Student: What is the starting design, and how does it sit on its target?

Tutor: It is an antibody Fv against a glutaredoxin domain-containing protein from the Bacillus cereus group. All structures and binding effects here are predicted by computation, not measured.

The target is: MKEIILYGHDRCPYCVNAKDWLGKNSIPFLMKDITIKENADEYAQYNEQGVPLLVVKDLENQTEEKLLGFNPDSYAKKIGK

The starting Fv is: VH: QVQLVQSGGGLVKPGGSLRLSCAASGFTISSHSMSWIRQAPGKGLEWVSDIKADGGITEYADFVKGRLTISRDNVKNSMYLHMNSLRVEDTAVYYCARLMTDEDVWGQGTLVTVSA VL: EIVMTQSPGTLSLSPGETATLSCRASQMSPFNFLAWYQQRRGQAPRLLIYGVSFRATDTPDRFRGSGSGTDFILTISRLEPEDFAVYYCQYDGVGGKTFGQGTKLEIK

Folding the sequences together gives this model.
Amino acid sequence: MKEIILYGHDRCPYCVNAKDWLGKNSIPFLMKDITIKENADEYAQYNEQGVPLLVVKDLENQTEEKLLGFNPDSYAKKIGK
Amino acid sequence: QVQLVQSGGGLVKPGGSLRLSCAASGFTISSHSMSWIRQAPGKGLEWVSDIKADGGITEYADFVKGRLTISRDNVKNSMYLHMNSLRVEDTAVYYCARLMTDEDVWGQGTLVTVSA
Amino acid sequence: EIVMTQSPGTLSLSPGETATLSCRASQMSPFNFLAWYQQRRGQAPRLLIYGVSFRATDTPDRFRGSGSGTDFILTISRLEPEDFAVYYCQYDGVGGKTFGQGTKLEIK
Repeated sequence: MKEIILYGHDRCPYCVNAKDWLGKNSIPFLMKDITIKENADEYAQYNEQGVPLLVVKDLENQTEEKLLGFNPDSYAKKIGK
Repeated sequence: QVQLVQSGGGLVKPGGSLRLSCAASGFTISSHSMSWIRQAPGKGLEWVSDIKADGGITEYADFVKGRLTISRDNVKNSMYLHMNSLRVEDTAVYYCARLMTDEDVWGQGTLVTVSA
Repeated sequence: EIVMTQSPGTLSLSPGETATLSCRASQMSPFNFLAWYQQRRGQAPRLLIYGVSFRATDTPDRFRGSGSGTDFILTISRLEPEDFAVYYCQYDGVGGKTFGQGTKLEIK
């Protein structure tokens, strides 16, 4: 079982593209707007520069992976699409 | 077509209250972050408040100090600005807006006049 | 709170000239959520530029945004009569948005 989080913002073109791709592929995900304080604090813990940031948590194995930026092929591989 | 239609402005005395309305058509208002922005006569644009798509989290400019409250009614596909304890300096045209990447949607503006 | 300061306050130019409008943020941000708006007399604001340098839908290519860190520029080449308006920069920060105070571009 995987939990998918997308950190981004509506004024970020690649964030909008990532959100649209996830929606079109019927992938459940949690959008976290990084202009909201709590989300910004969470985002900062990944020590990345830029958005979107995709975080894929494998709840069964208690592991996670992160992808900076939007690339459909990379998203598909990490999500198992 | 996507549009925002505003209502609810007018003249009110200092200390008074007013509710501004913003009705959305052509999109689902709860799926987007929405903003209130004001402009006093002859002055610049000033951000007032946002309501975020994320769980309806609300944010306010510092000058608001609890006097203005943003809310959303998903059934009516509408957003509101509840204005209380109004001051003369709150006199402005108030815009509702959906601010996005390459295309904004703005309401037509609603004049609020606070005068004794 | 991030403060956006625009300069000059007023810029007087003729059609055909190039306008350079500046916007300075009071703090650096790791994200470039900076936009430019045009407001013609009696109208609602219109988005011109987002993400520092991306032109919004229907923004002519004579409008160019640039900058980094705390310093941002809007350049308008080959000024047309309809370009004489007020311009605002706008920043999306954590916990809120901020507009600059505006630059009025007026015909000389």

Numbering runs sequentially along each chain. HC and LC mark the binder's heavy and light chains; unmarked residues are the target's.

HC Met100 and HC Thr101 make backbone hydrogen bonds to the Asp10–Arg11 loop. Arg11 also forms a salt bridge with HC Asp104 and a hydrogen bond with LC Tyr37. LC Phe31 and LC Phe33 cover Ile34 and Val51, while HC Lys52 and HC Ile57 rest against Ile36.

Student: What does HC p.Asp54Leu/LC p.Tyr50Phe/LC p.Gly95Ala do?

Tutor: It gives a large predicted loss against the start, our reference. Originally HC Asp54 grazes Asp33 and Asn39, LC Tyr50 touches Pro13, and LC Gly95 bonds backbone to backbone with Thr35. The variant has no reliable placement, so its contacts cannot explain the loss.

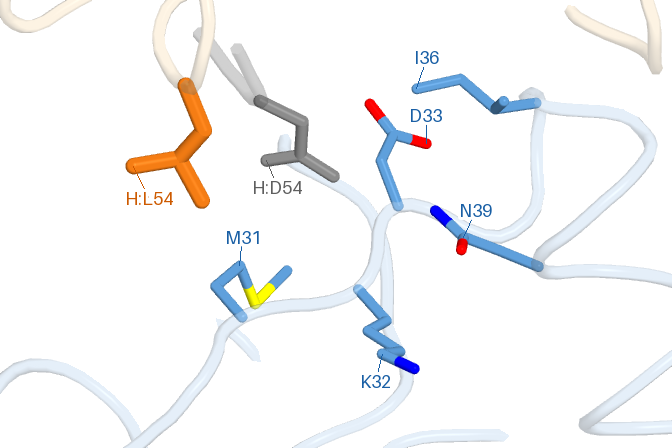
HC p.Asp54Leu near Asp33, Ile36 and Asn39, with the old side chain gray, the new one orange and target residues blue. Each close-up shows one of several predicted models, with close polar atoms joined by dashes; the description keeps to bonds found in a majority of the models.

Student: And LC p.Pro30Phe?

Tutor: It is predicted to be tolerated. The ring lies against Gln49, which proline only brushes, but the extra contact brings no evident benefit. The reference stays.

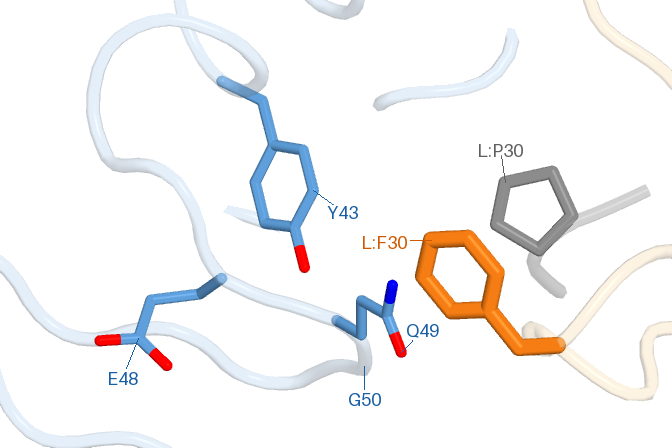
LC p.Pro30Phe with Tyr43, Gln49 and Gly50.

Student: How about HC p.Lys52Asp/HC p.Thr101Ser/LC p.Phe31Tyr?

Tutor: The predicted effect is negative. HC Asp52 lacks lysine's hydrogen bond to Thr35 and hardly reaches Ile36. LC Tyr31 keeps Ile34 but loses Tyr43, Gly50 and Val51. HC Ser101 adds a backbone bond to Arg11, apparently too little to compensate.

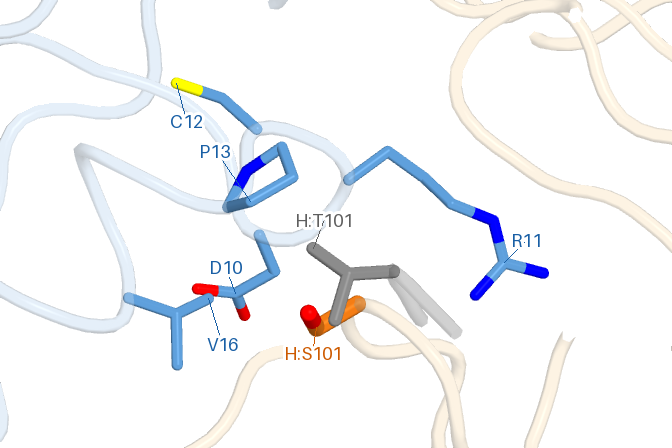
HC p.Thr101Ser with Asp10, Arg11 and Val16.

Student: What about HC p.Thr101Tyr/LC p.Phe33Arg/LC p.Tyr50Phe/LC p.Phe54Asn?

Tutor: This is expected to be a weaker binder. HC Tyr101 reaches Pro13 and LC Phe50 stays on it, but LC Asn54 lets go. LC Arg33 retains only His9, giving up Ile34, Thr35 and Val51, and LC Asp92 loses its bond to His9. A charge may suit that partly hydrophobic patch poorly.

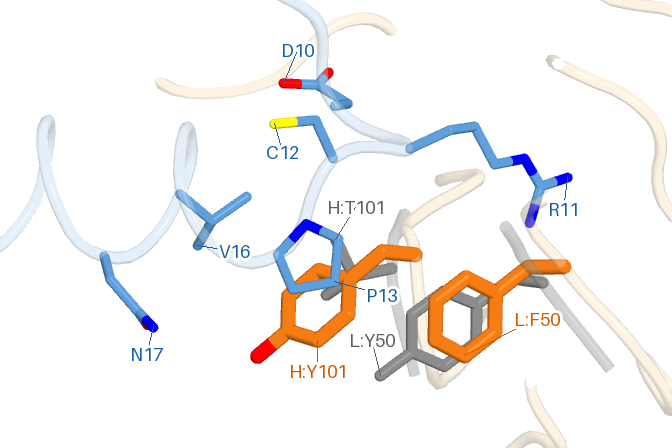
HC p.Thr101Tyr and LC p.Tyr50Phe with Arg11, Pro13 and Val16.

Student: And HC p.Ile57Thr/HC p.Glu103Pro/LC p.Phe33Leu?

Tutor: It is predicted to be severely damaging, and no dependable complex emerges. In the reference, HC Ile57 covers Ile36, LC Phe33 sits between His9 and Val51, and HC Glu103 has no lasting contact. Proline might distort CDR-H3, but the replacements cannot be judged separately.

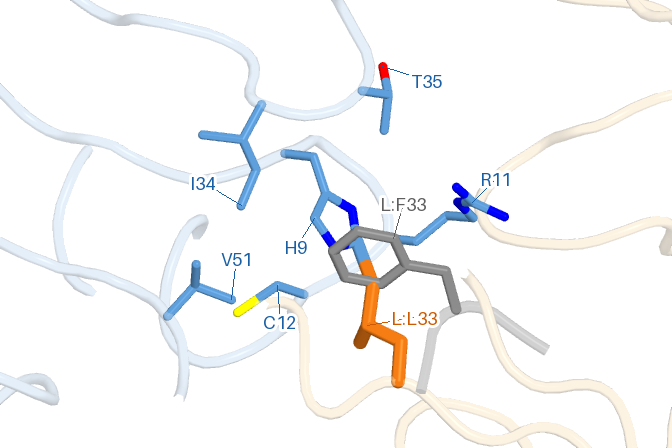
LC p.Phe33Leu with His9, Ile34 and Val51.

Student: What does HC p.Asp54Glu do?

Tutor: It is predicted to be advantageous and becomes the reference. Aspartate only skims this edge of the site, whereas glutamate rests on Ile36 and hydrogen-bonds to Asn39. The charge is unchanged, so the extra methylene probably supplies the necessary reach.

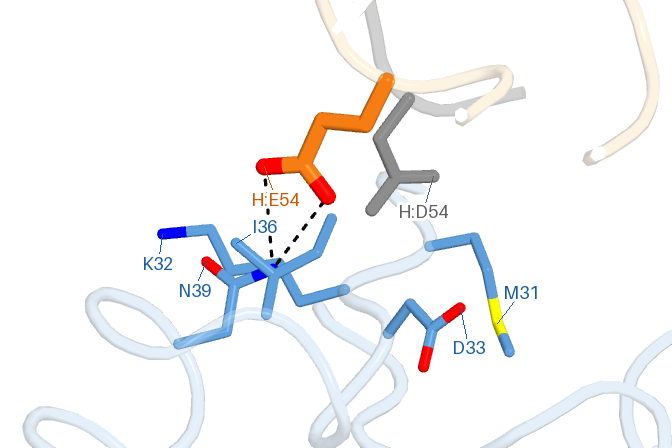
HC p.Asp54Glu with Asp33, Ile36 and Asn39.

Student: How does HC p.Ser33Met/HC p.Thr101Tyr/LC p.Gly51Ser fare?

Tutor: It brings a predicted loss. HC Met33 gains His9 and LC Ser51 bonds to the Arg11 backbone. However, HC Tyr101 loses threonine's backbone bond to Asp10 and reaches Pro13, which LC Phe54 no longer touches. The added bulk may crowd this loop.

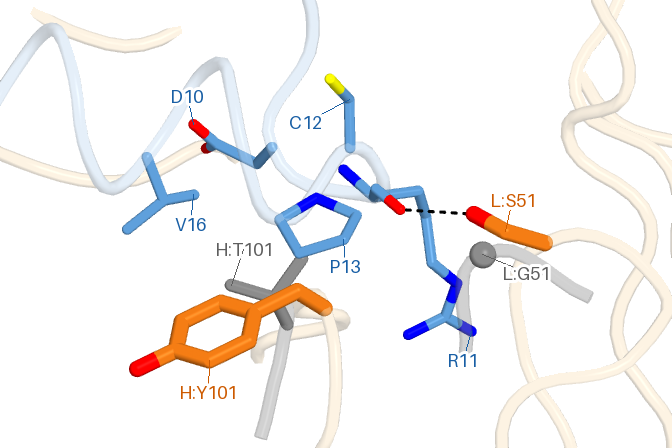
HC p.Thr101Tyr and LC p.Gly51Ser with Asp10, Arg11 and Pro13.

Student: And LC p.Phe33Ile/LC p.Tyr50Arg/LC p.Asp92Val?

Tutor: The predicted effect is strongly negative. The replacements remove rings that meet His9 and Pro13, plus a carboxylate bonded to His9. Placing a positive charge near Arg11 could also hurt, but the variant's position is too uncertain to tell.

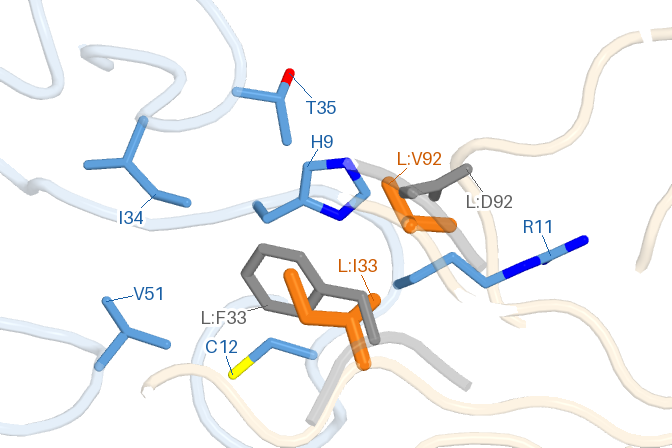
LC p.Phe33Ile and LC p.Asp92Val with His9, Arg11 and Thr35.

Student: What about HC p.Leu99Phe/HC p.Asp104Glu/LC p.Phe54Asn/LC p.Val94Met?

Tutor: Expect a much weaker binder, with no trustworthy docking to explain why. The original residues span the site: HC Leu99 skirts Asp10, HC Asp104 pairs with Arg11, LC Phe54 covers Pro13, and LC Val94 fits against Thr35, Lys37 and Ala40.

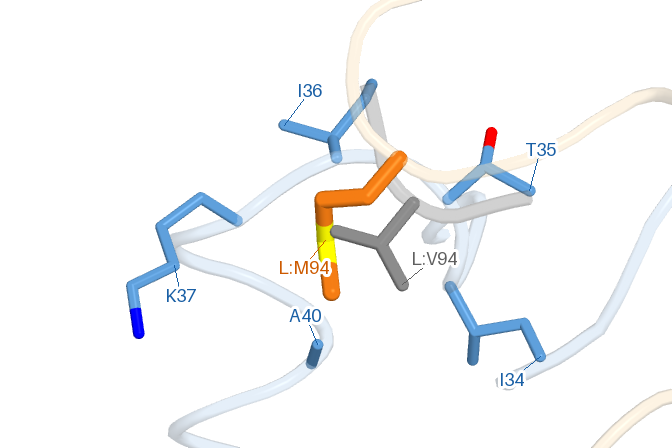
LC p.Val94Met with Thr35, Lys37 and Ala40.

Student: And HC p.Met100Tyr/HC p.Thr101Gly/LC p.Phe33Leu?

Tutor: This is a predicted gain, and it becomes the reference. HC Tyr100 lies on Asp10 and Val16. HC Gly101 keeps the backbone bond to Asp10 and takes over methionine's bond to Arg11, so the ring may do the packing while glycine lets the backbone fit.

LC Leu33 shifts from Ile34, Thr35 and Val51 toward Arg11, keeping His9 and Cys12. HC Lys52 gains a salt bridge to Asp33 and HC Glu54 bonds to its backbone, although LC Gln90 and LC Asp92 lose bonds to Arg11 and His9, respectively. LC Leu33 also appears in an earlier large predicted loss, so context matters.

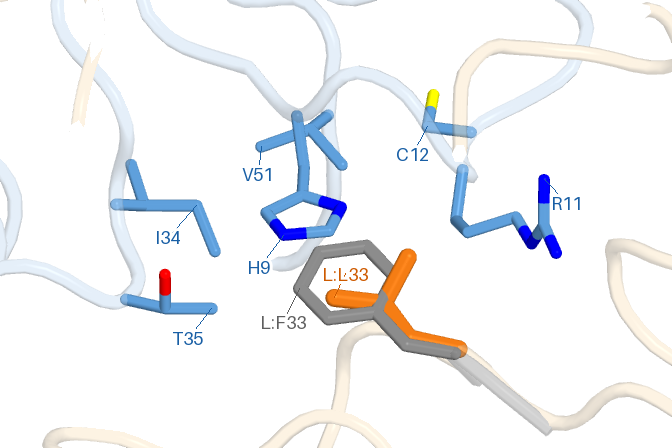
LC p.Phe33Leu with His9, Arg11 and Cys12.

Student: How about HC p.Ala53Val/HC p.Asp102Ser/LC p.Gly93Ser?

Tutor: The predicted effect is positive, and the reference takes all three. Contacts do not explain it: neither HC position steadily touches the target, and LC position 93 only brushes Thr35 before and after. Loop shape or charge might contribute.

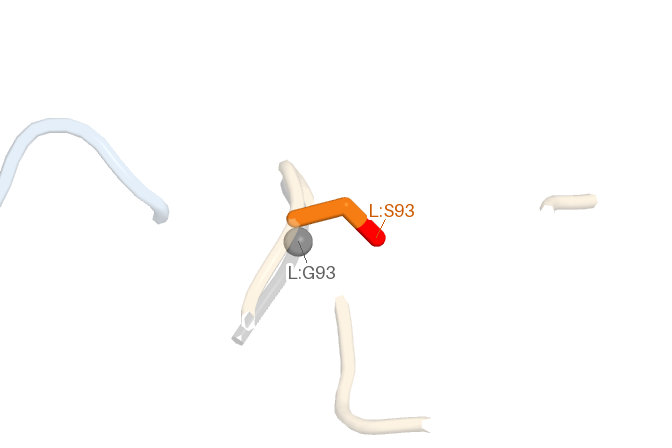
LC p.Gly93Ser, with no target residue near enough to be drawn.

Student: What does LC p.Phe31Tyr do alone?

Tutor: Its predicted effect is neutral, so phenylalanine stays. Both rings cover Ile34, Tyr43, Gly50 and Val51. In this background, the hydroxyl seems to fit without adding anything.

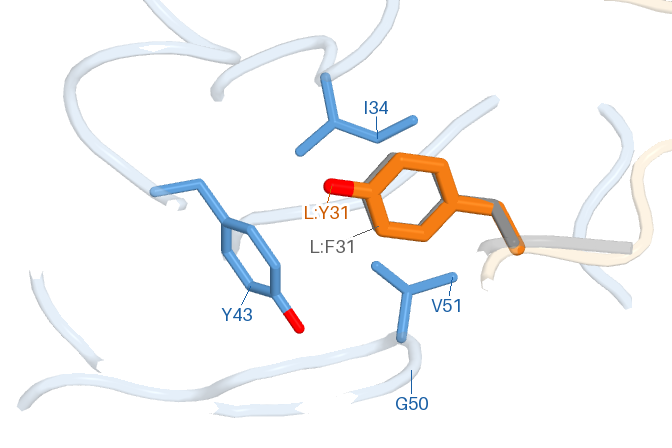
LC p.Phe31Tyr with Ile34, Tyr43, Gly50 and Val51.

Student: And HC p.Ile57Leu/HC p.Gly101Arg/HC p.Asp104Glu?

Tutor: It is predicted to be damaging. HC Leu57 keeps Ile36 and HC Glu104 keeps the salt bridge, but HC Arg101 trades the backbone bond to Arg11 for contact with Val16. Arg11 gains LC Gln90 and LC Asp92 as partners while losing LC Leu47, and LC Val94 leaves Thr35. The rearranged fit may be poorer despite its new polar contacts.

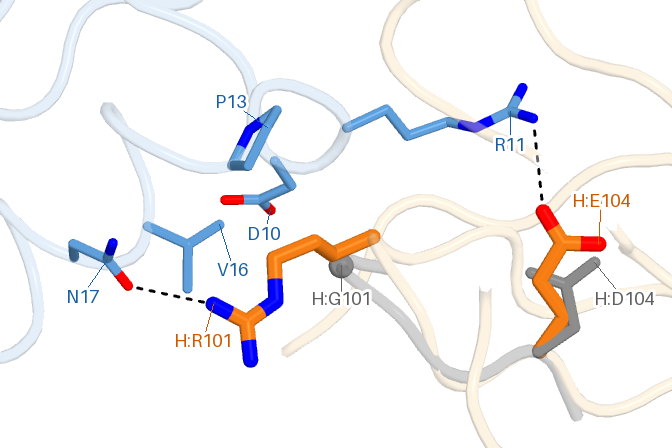
HC p.Gly101Arg and HC p.Asp104Glu with Asp10, Arg11 and Val16.

Student: What about HC p.Tyr100Asn/HC p.Glu103Asp/LC p.Leu33Asp?

Tutor: That gives a large predicted loss. HC Asn100 loses Val16, LC Asp33 loses Cys12, and HC Asp103 no longer grazes Arg11. LC Phe31 slides off Tyr43 and Val51, and the HC Lys52 salt bridge disappears. Small polar groups probably substitute poorly for the hydrophobic packing.

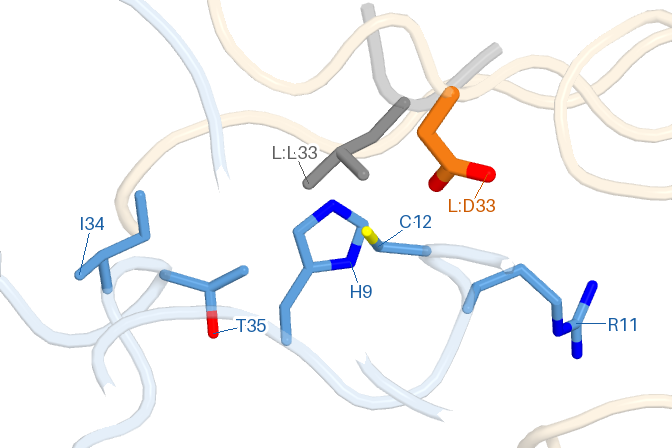
LC p.Leu33Asp with His9, Arg11 and Cys12.

Student: And HC p.Ile57Phe/LC p.Phe31Val/LC p.Ser93Asp?

Tutor: A far weaker binder is expected. HC Phe57 still meets Ile36 and LC Asp93 still skims Thr35, though LC Val94 loses Thr35. LC Val31 touches only His9, abandoning the patch from Ile34 to Val51. The missing ring is the likeliest cause, though it is not isolated.

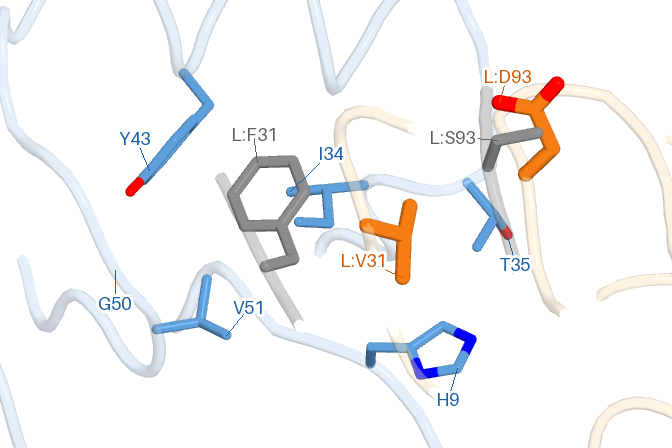
LC p.Phe31Val and LC p.Ser93Asp with His9, Ile34, Tyr43 and Val51.

Student: How does HC p.His32Tyr/HC p.Thr58Lys/LC p.Ser29Val/LC p.Pro30Arg fare?

Tutor: It is expected to be a stronger binder and becomes the reference. Among the new residues only LC Arg30 approaches the target, brushing Tyr43 and Gln49 where proline brushes Gly50. LC Phe31 adds Gln49, while HC Lys52 loses its bond to Thr35. These small shifts leave the gain largely unexplained.

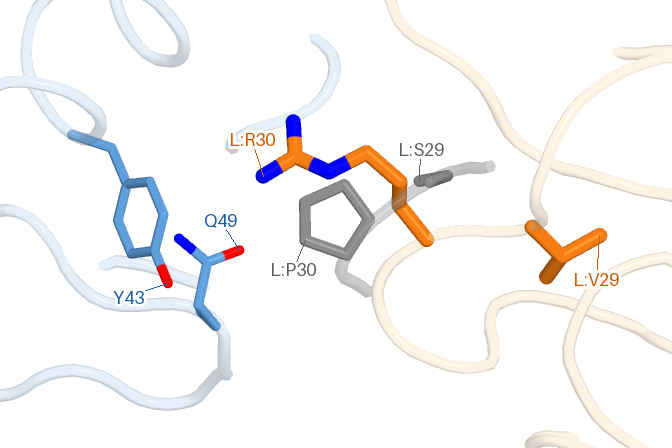
LC p.Pro30Arg and LC p.Ser29Val with Tyr43 and Gln49.

Student: What about HC p.Glu59Pro/HC p.Tyr100Ile/LC p.Asp92Glu?

Tutor: The predicted effect is negative. LC Glu92 adds hydrogen bonds to His9 and Thr35, but HC Ile100 loses Val16 and LC Phe31 loses Gln49. HC Pro59 drops glutamate's faint contact with Thr35 and Ile36. Lost packing or proline's backbone constraint may outweigh the new bonds.

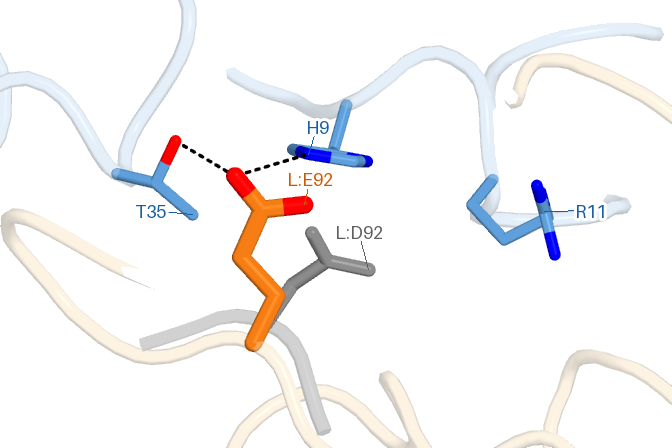
LC p.Asp92Glu with His9, Arg11 and Thr35.

Student: And LC p.Gly95Arg?

Tutor: It is predicted to be tolerated, without displacing the reference. The bond to Thr35 runs through the backbone, which arginine supplies as well as glycine. HC Lys52 regains its bond to Thr35, with no clear benefit.

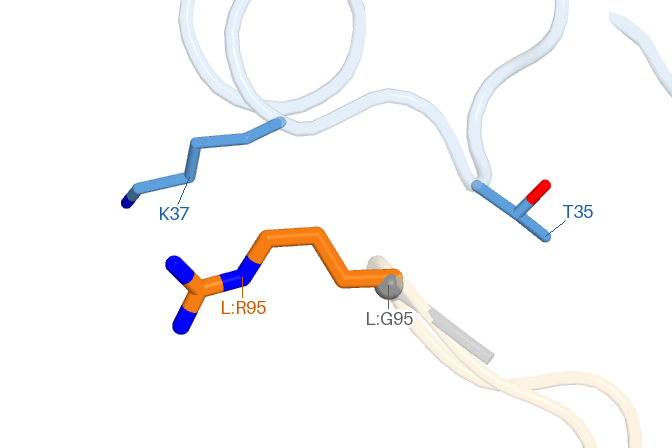
LC p.Gly95Arg with Thr35 and Lys37.

Student: Which design comes out best?

Tutor: The reference that adds HC p.His32Tyr/HC p.Thr58Lys/LC p.Ser29Val/LC p.Pro30Arg to the earlier retained replacements. It is expected to be a far stronger binder than the start, and its interface is modelled with confidence.

Its sequence is: VH: QVQLVQSGGGLVKPGGSLRLSCAASGFTISSYSMSWIRQAPGKGLEWVSDIKVEGGIKEYADFVKGRLTISRDNVKNSMYLHMNSLRVEDTAVYYCARLYGSEDVWGQGTLVTVSA VL: EIVMTQSPGTLSLSPGETATLSCRASQMVRFNLLAWYQQRRGQAPRLLIYGVSFRATDTPDRFRGSGSGTDFILTISRLEPEDFAVYYCQYDSVGGKTFGQGTKLEIK

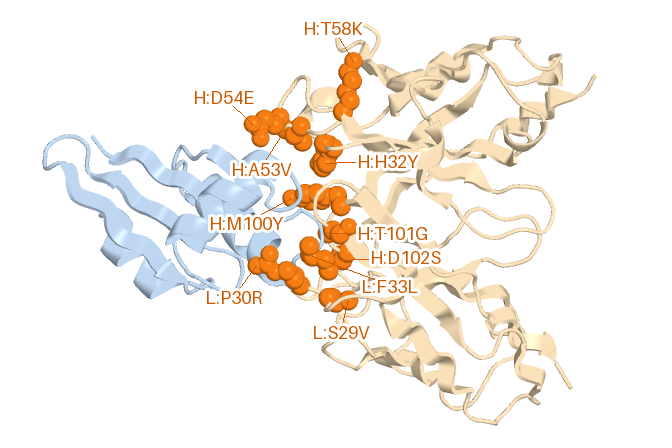
The final complex, with the target pale blue, the binder pale orange and side chains that differ from the start as orange spheres.

Student: So what does this target want from a binder?

Tutor: Around Arg11, the predictions favor an acid at HC 104, a hydrogen bond from LC Tyr37, and backbone bonds from a small residue at HC 101, beside HC Tyr100 on Asp10 and Val16. They favor an aromatic ring at LC 31 over Ile34, Tyr43 and Val51, a hydrophobic residue at LC 33 against His9 and Cys12, and rings at LC 50 and LC 54 on Pro13.

Near Ile36, they favor HC Ile57 for packing, HC Lys52 pairing with Asp33, and glutamate's reach at HC 54 toward Asn39, the only gain traced to one replacement. LC Val94 and the LC 95 backbone hold Thr35.

They disfavor designs with bulk at HC 101, charge at LC 33, or no ring at LC 31 or HC 100, although each warning rests on combined replacements. Extra contacts alone do not ensure a predicted gain.